The binder covers a mostly helical surface on a four-helix bundle protein from Gemmatimonas, where hydrophobic side chains lie among charged ones.

Target sequence: MAHNPQKLEVVRRAFALAVTVHRLADEYTAAMARVSPGMRAQLLRAVDSMALNLTEGAGCESPTKTATFCTTAIGSCNEVELQLRLASALEVLPPTKDYITDEVIEVRRLIYGFRKYVLSHPPITPTPGPASQ

Starting binder, an 85-residue miniprotein: MSVAERLKKIYELAKRVYERGDYTFENLVLIEADINDAFFHAVEVTPKEDLEDLRAKFKEAKRLLGAGDFEGLLRALAELIERFE

Here is the predicted structure of the unmutated complex.
């Protein structure tokens, strides 16, 4: 697969989102534990899964494998969104934190765009290693 | 930590990255995460009628970061700092 600037952007955005969600979970640890045992761990597992699957997909040269990892990362985004909405509905998070859910939705959109690009641009002869980079 | 103090910290990190050319994945991730964090705190102190404009300003800063336009990013951050001082 040729160089794709969207690959670098989506991985960066996903990791920044993961950092954001980790910081959010740290800030609200007590509130999460009080309302729903395991909420913090489930949220962090999902956001870590998103970032790790996306990174694994970005490292593959097979478009089919990349797309499968992206699909898994999208599923993890859906789980993060659900957990954040549940935390908000249970009043663990104030309404001002709904903007974090908006960021999850935006990152999911970027992952969809990356998967679509990969599936519509099959690989050509593999590029030599990154010695020139 | 106030919104202005958060934004100044981001500005100094972005300025250092720009001046040194140290565009590592880690630095770009940290800048973006810090912009996110500053935005979420800014929402808490911004009237509801101004939130749409606030969100647009922070999205533009992240767009400039992603485009590698650090001169634009530093200007956008300076404007936000001024807004919250």
């Amino acid at each position: 697969m040729a160089h794709n600037p969207q690959k670098l952007e989506v991985v960066r955005r996903a990791f920044a989102l993961a950092v954001t969600v980790h910081r959010l979970a740290d800030e609200y640890t007590a509130a999460m534990a009080r309302v729903s045992p395991g909420m913090r761990a489930q949220l962090l597992r999902a956001v870590d899964s998103m970032a790790l699957n996306l990174t694994e997909g970005a490292g593959c040269e097979s478009p089919t494998k990349t797309a499968t990892f992206c699909t898994t990362a999208i599923g993890s985004c859906n789980e993060v969104e659900l957990q954040l909405r549940l935390a908000s509905a249970l009043e663990v998070l104030p309404p001002t934190k709904d903007y974090i859910t908006d960021e999850v939705i935006e990152v999911r959109r970027l992952i969809y765009g990356f998967r679509k690009y990969v599936l519509s641009h099959p690989p050509i002869t593999p590029t030599p290693g990154p010695a020139s980079q | 930590m106030s919104v202005a103090e958060r934004l100044k910290k981001i500005y100094e990190l972005a300025k250092r990255v720009y001046e040194r050319g140290d565009y590592t994945f880690e630095n770009l991730v940290l800048i973006e995460a810090d912009i996110n964090d500053a935005f979420f705190h800014a929402v808490e102190v911004t009237p509801k009628e101004d939130l749409e404009d606030l969100r647009a300003k922070f999205k533009e800063a992240k767009r400039l970061l992603g485009a590698g336009d650090f001169e634009g990013l530093l200007r956008a951050l300076a404007e936000l700092i001024e807004r919250f001082e």

The surface spans roughly target residues E9 to Y28 and L93 to E103. The binder meets it mainly through helix 2, with some help from helix 3. All structures and binding changes here are computed predictions, not observations.

## Design 1

What does D37W do in binder helix 2?

The modelled interface improves. D37 only grazes target R23, whereas tryptophan lies against R23 and L24, and the binder's A33 backbone gains a hydrogen bond to R23. The broad ring probably covers nonpolar surface that aspartate cannot. This becomes the working design.

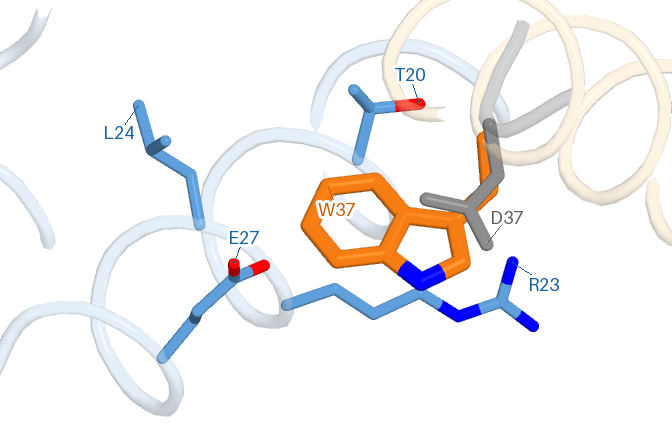
D37W near target T20, R23, L24 and E27, with the old side chain gray, the new one orange and target residues blue. Only one of the repeated predictions is pictured each time, with dashes for its possible hydrogen bonds; a bond that most other predictions lack is treated as absent in the text.

## Design 2

How does D34Y, also in helix 2, fare?

The modelled interface deteriorates sharply. D34 forms a salt bridge with target R23, which tyrosine cannot do. The variant has no reliable predicted pose, so its contacts are unknown.

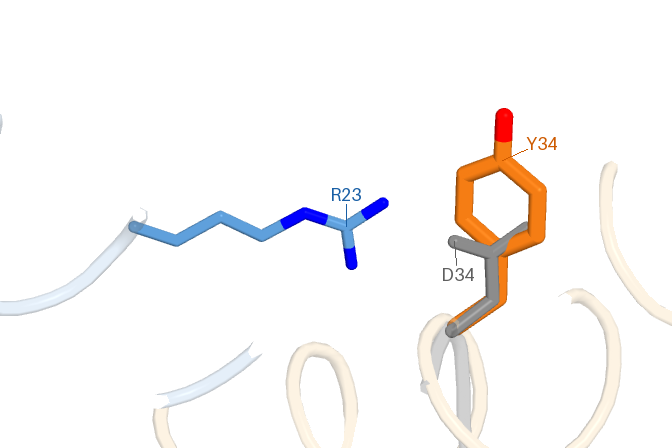
D34Y beside target R23, with the variant overlaid on the earlier design's pose.

## Design 3

What about D34Q at the same position?

Here the modelled interface deteriorates. Glutamine makes no lasting target contact, and both the salt bridge and the binder's A33 backbone bond to target R23 disappear. The two substitutions suggest that the negative charge matters.

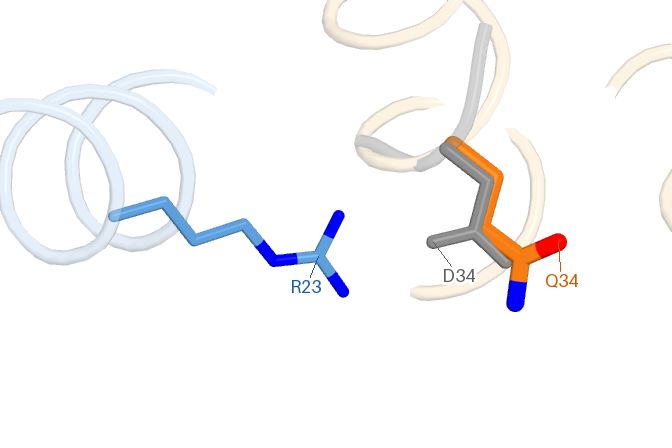
D34Q beside target R23.

## Design 4

What follows from combining N36V and W37D?

Together they make the modelled interface deteriorate badly. Binder residue 36 trades faint contact with target A16 and T20 for packing on E103, while residue 37 gives up its packing on R23 and L24. Losing the ring probably contributes, though valine may too.

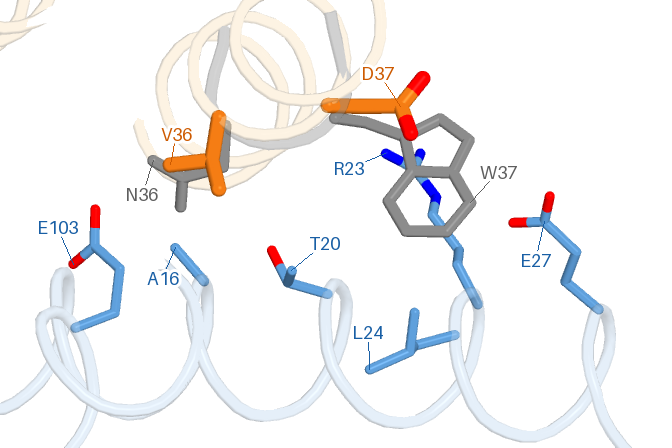
N36V and W37D with target A16, T20, R23, L24, E27 and E103.

## Design 5

How do V29N and L30Y perform together?

The modelled interface deteriorates greatly. V29 rests on target R12 and F15; asparagine keeps F15, leaves R12 and hydrogen-bonds to the A16 backbone. Tyrosine reaches target V19, where L30 had no stable contact. A polar group may suit this greasy patch poorly, but neither mutation is tested alone.

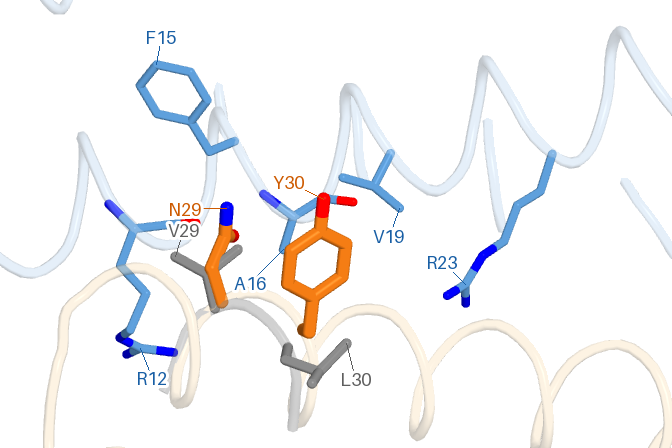
V29N and L30Y with target R12, F15, A16, V19 and R23.

## Design 6

What is the effect of E44D in helix 2?

It improves the modelled interface. Both acids pair with target K97, but the shorter aspartate no longer sits close to target E27, which probably eases repulsion. Binder L28, E32 and N36 also gain packing on target R12, R13 and T20, respectively. E44D joins D37W in the working design.

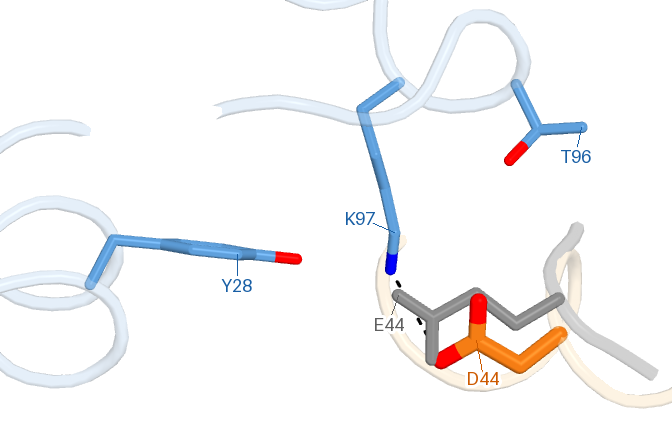
E44D with target Y28, T96 and K97.

## Design 7

Where does A33G lead?

The modelled interface deteriorates. Alanine's methyl group nestles against target A16 and V19. Glycine loses that packing, and its backbone bonds to target T20 instead of R23. Contacts gained elsewhere apparently do not compensate, and glycine may also loosen the helix.

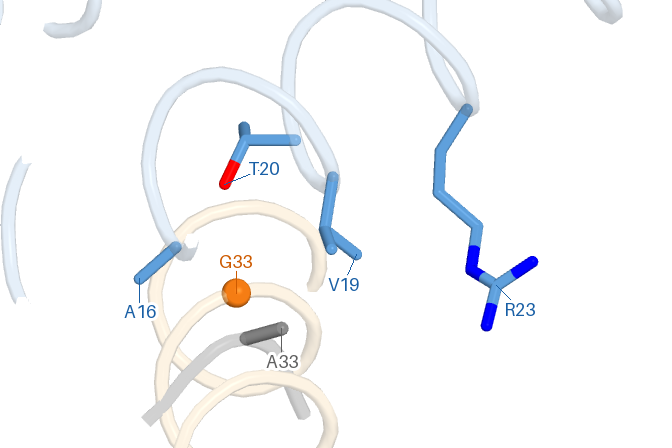
A33G with target A16, V19, T20 and R23.

## Design 8

What does F39W change in helix 2?

The modelled interface holds about steady. Either ring packs against target Y99, so the larger one seems to fit without adding anything. The working design keeps F39.

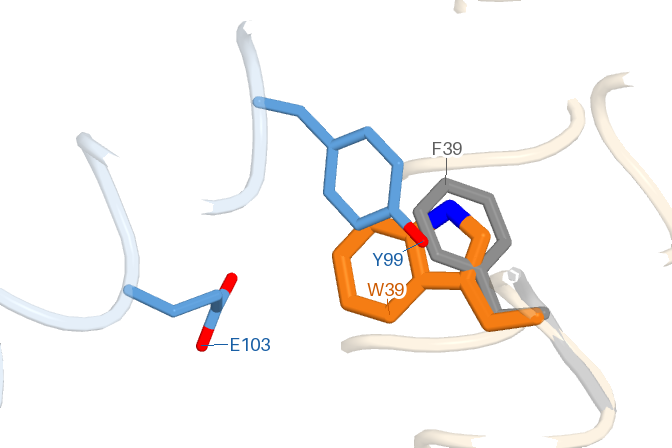
F39W with target Y99 and E103.

## Design 9

What happens with N36Q and V43R?

A large deterioration of the modelled interface follows. N36 hydrogen-bonds to target T20, whereas the longer glutamine packs on E103 instead. V43 lies against target K97 and Y99, but arginine keeps only Y99 and may be repelled by the lysine. Either mutation could be responsible.

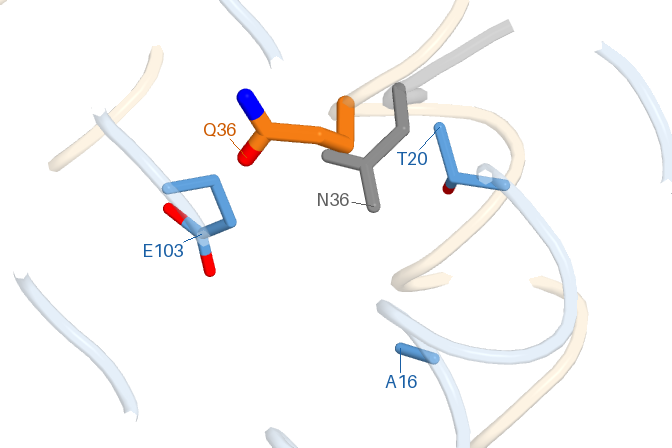
N36Q with target A16, T20 and E103.

## Design 10

What does W37D do on its own?

The modelled interface deteriorates steeply. Aspartate forms a salt bridge with target R23 but surrenders the ring's packing on R23, L24 and E27. Binder A33 and N36 also lose hydrogen bonds. Covering this patch appears to be worth more than another charge pair.

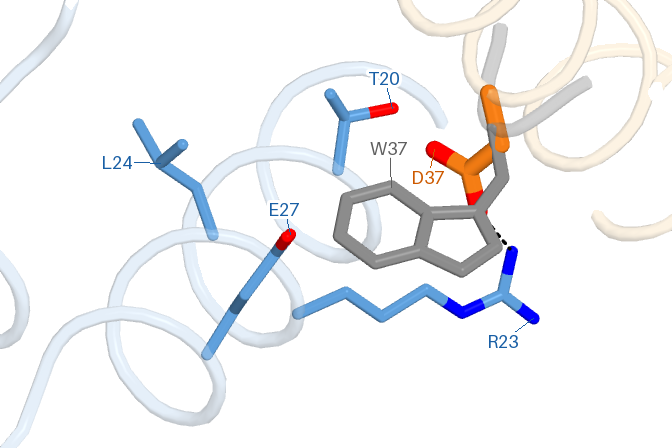
W37D with target T20, R23, L24 and E27.

## Design 11

How does the charge reversal E32K play out in helix 2?

It causes the modelled interface to deteriorate severely. E32 forms salt bridges with target R12 and R13, despite lying near E103. Lysine pairs with target E9 and still packs on R13 and A16, but a positive charge beside two arginines is probably costly.

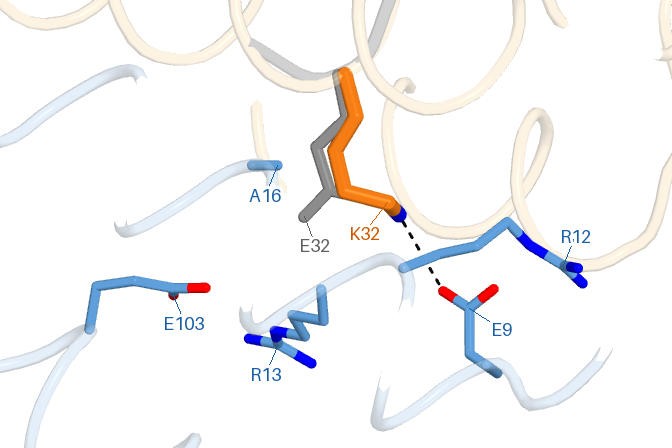
E32K with target E9, R12, R13, A16 and E103.

## Design 12

What comes of V29W?

The modelled interface deteriorates heavily. Tryptophan keeps valine's contacts with target R12 and F15 and adds V19, yet binder N36 loses its hold on target T20 and binder F40 leaves target L24. The bulky ring may shift the whole helix.

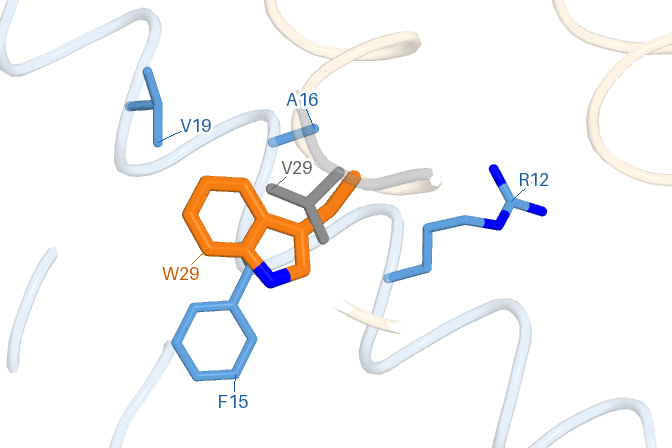
V29W with target R12, F15, A16 and V19.

## Design 13

What results from A33Y?

With tyrosine, the modelled interface deteriorates dramatically. The ring touches target V19, T20 and R23 and hydrogen-bonds to R23, but alanine's contact with A16 goes, as does the binder's D34 salt bridge. Taken with the glycine result, this suggests a space sized for a methyl group.

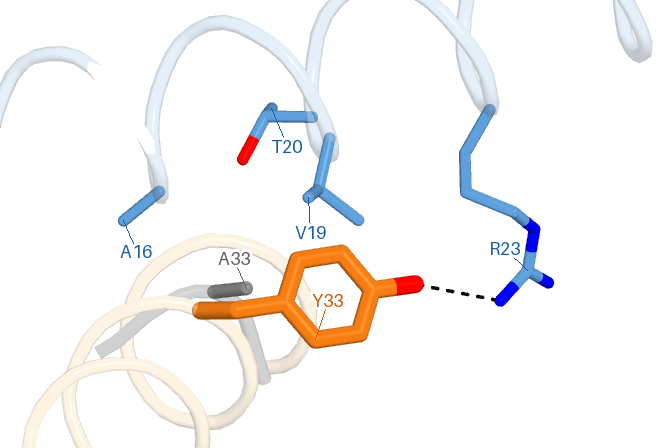
A33Y with target A16, V19, T20 and R23.

## Design 14

How does F40E affect the design?

The modelled interface deteriorates by a wide margin. F40, in helix 2, sits among target L24, Y28, K97 and I100. Glutamate keeps I100 and forms a salt bridge with K97, but loses the other packing and the backbone hydrogen bonds to K97 and Y99. A charge seems a poor substitute for a ring in this largely nonpolar hollow.

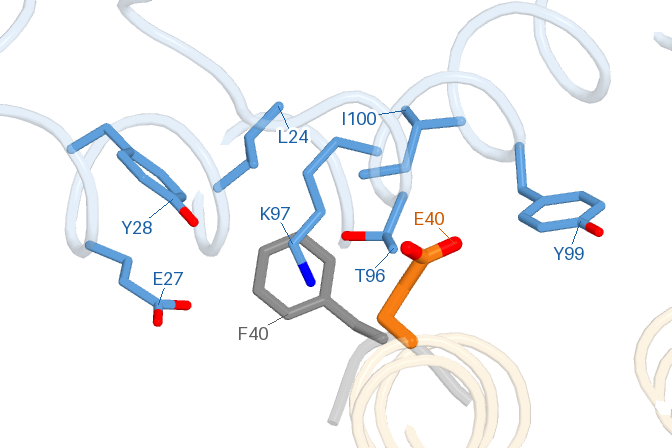
F40E with target L24, E27, Y28, T96, K97, Y99 and I100.

## Design 15

What do E32D and V43L do as a pair?

The modelled interface improves. Aspartate keeps the salt bridge to target R12 but lets go of R13, while leucine, like valine, packs on K97 and Y99. Binder F39 and K62 gain contact with target I100 and R13, respectively. The fit may be snugger, though the credit cannot be divided. Both mutations enter the working design.

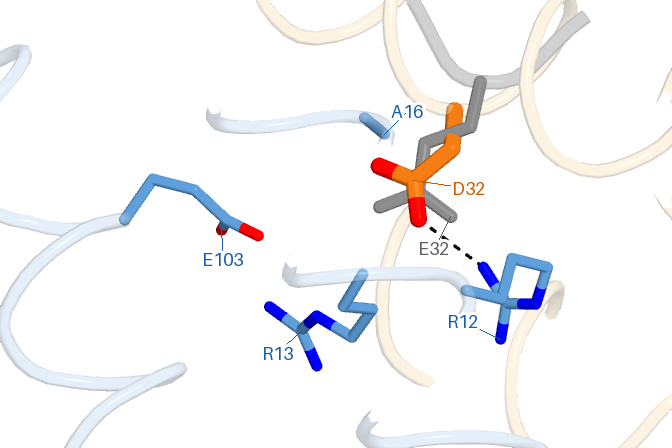
E32D with target R12, R13, A16 and E103.

## Design 16

What difference does L28T make in binder helix 2?

The modelled interface is essentially unchanged. Leucine leans on target R12 and threonine merely brushes it, so this contact seems to matter little. L28 stays.

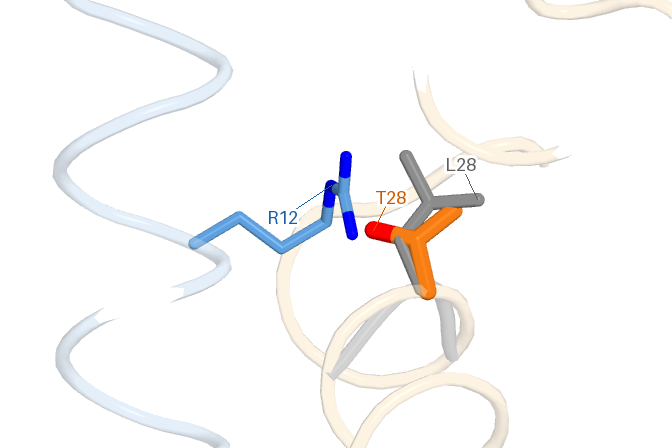
L28T beside target R12.

## Design 17

And L30M, in the same helix?

The modelled interface neither improves nor deteriorates appreciably. Both side chains only skim target R23, as might be expected at the rim of the site. L30 is retained.

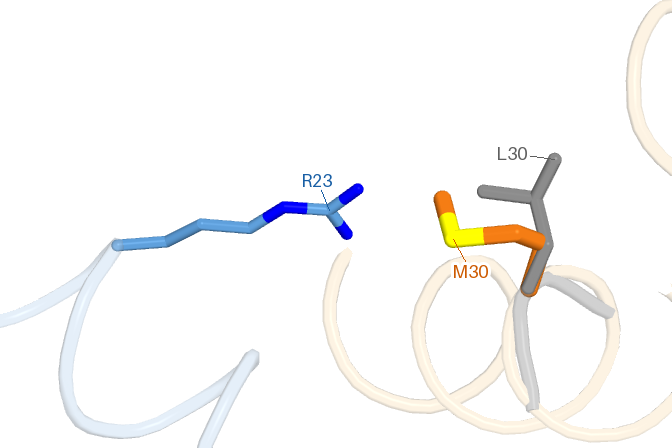
L30M beside target R23.

## Design 18

How does W37D fare alongside G66A in helix 3?

This pair makes the modelled interface deteriorate strongly. Alanine packs on target E9, which glycine hardly reaches. Aspartate again swaps the ring's packing on target R23, L24 and E27 for a salt bridge with R23. Since W37D alone does similar damage, it is the likely cause.

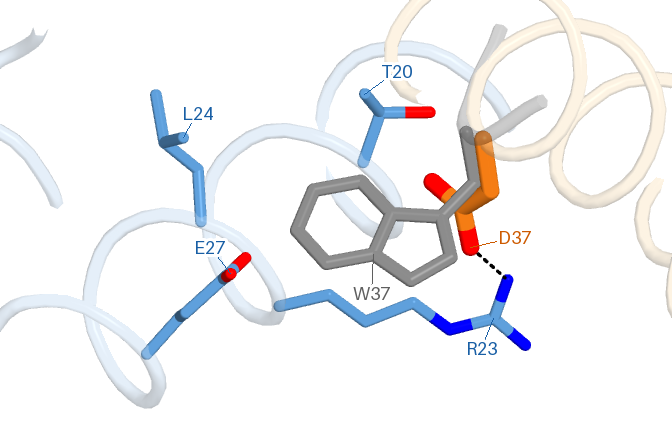
W37D with target T20, R23, L24 and E27.

## Design 19

What is the outcome of D32Q with L43T?

The modelled interface deteriorates. Glutamine still touches target A16 but loses the salt bridge to R12. Threonine hydrogen-bonds to the target's T96 backbone in place of leucine's packing on K97 and Y99. Both losses are plausible causes, and they cannot be separated here.

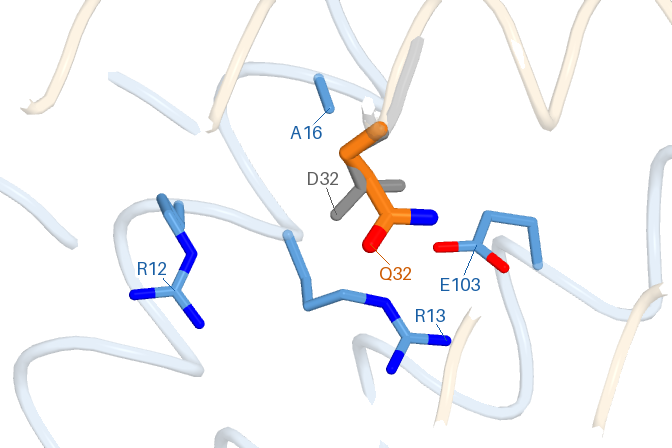
D32Q with target R12, R13, A16 and E103.

## What this target wants

The best overall is design 15, which carries E32D, D37W, V43L and E44D. Its modelled interface improves greatly on the starting one, and its pose is predicted with confidence.

Final binder sequence: MSVAERLKKIYELAKRVYERGDYTFENLVLIDADINWAFFHALDVTPKEDLEDLRAKFKEAKRLLGAGDFEGLLRALAELIERFE

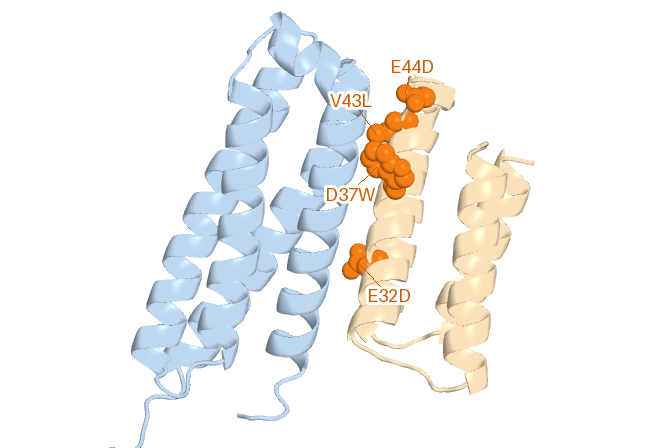
The final complex, with the target pale blue, the binder pale orange and side chains that differ from the start as orange spheres.

The predictions favor a binder whose helix 2 carries large aromatic side chains at two positions: W37 over target R23, L24 and E27, and F40 among target L24, Y28, K97 and I100. Near target Y99, position 39 accepts phenylalanine or tryptophan, and a nonpolar side chain looks preferable at 43, although that position changes only in paired mutations. Along target F15, A16 and V19, the model prefers compact side chains, with valine at 29 and alanine at 33.

Acidic binder residues are favored opposite the target's basic ones: position 32 facing R12, D34 facing R23, and the short D44 facing K97 while staying clear of E27. Binder N36 hydrogen-bonds to target T20, though its contribution is never isolated. Binder F25 and the helix 3 salt bridges from R55 and K62 also meet the target but go untested, while positions 28 and 30 tolerate modest changes.

The predictions argue against an acid at 37 or 40, a positive charge at 32, loss of the charge at 34, bulky rings at 29 or 33, and glycine at 33. A new salt bridge or hydrogen bond does not make up for disturbed packing in these models.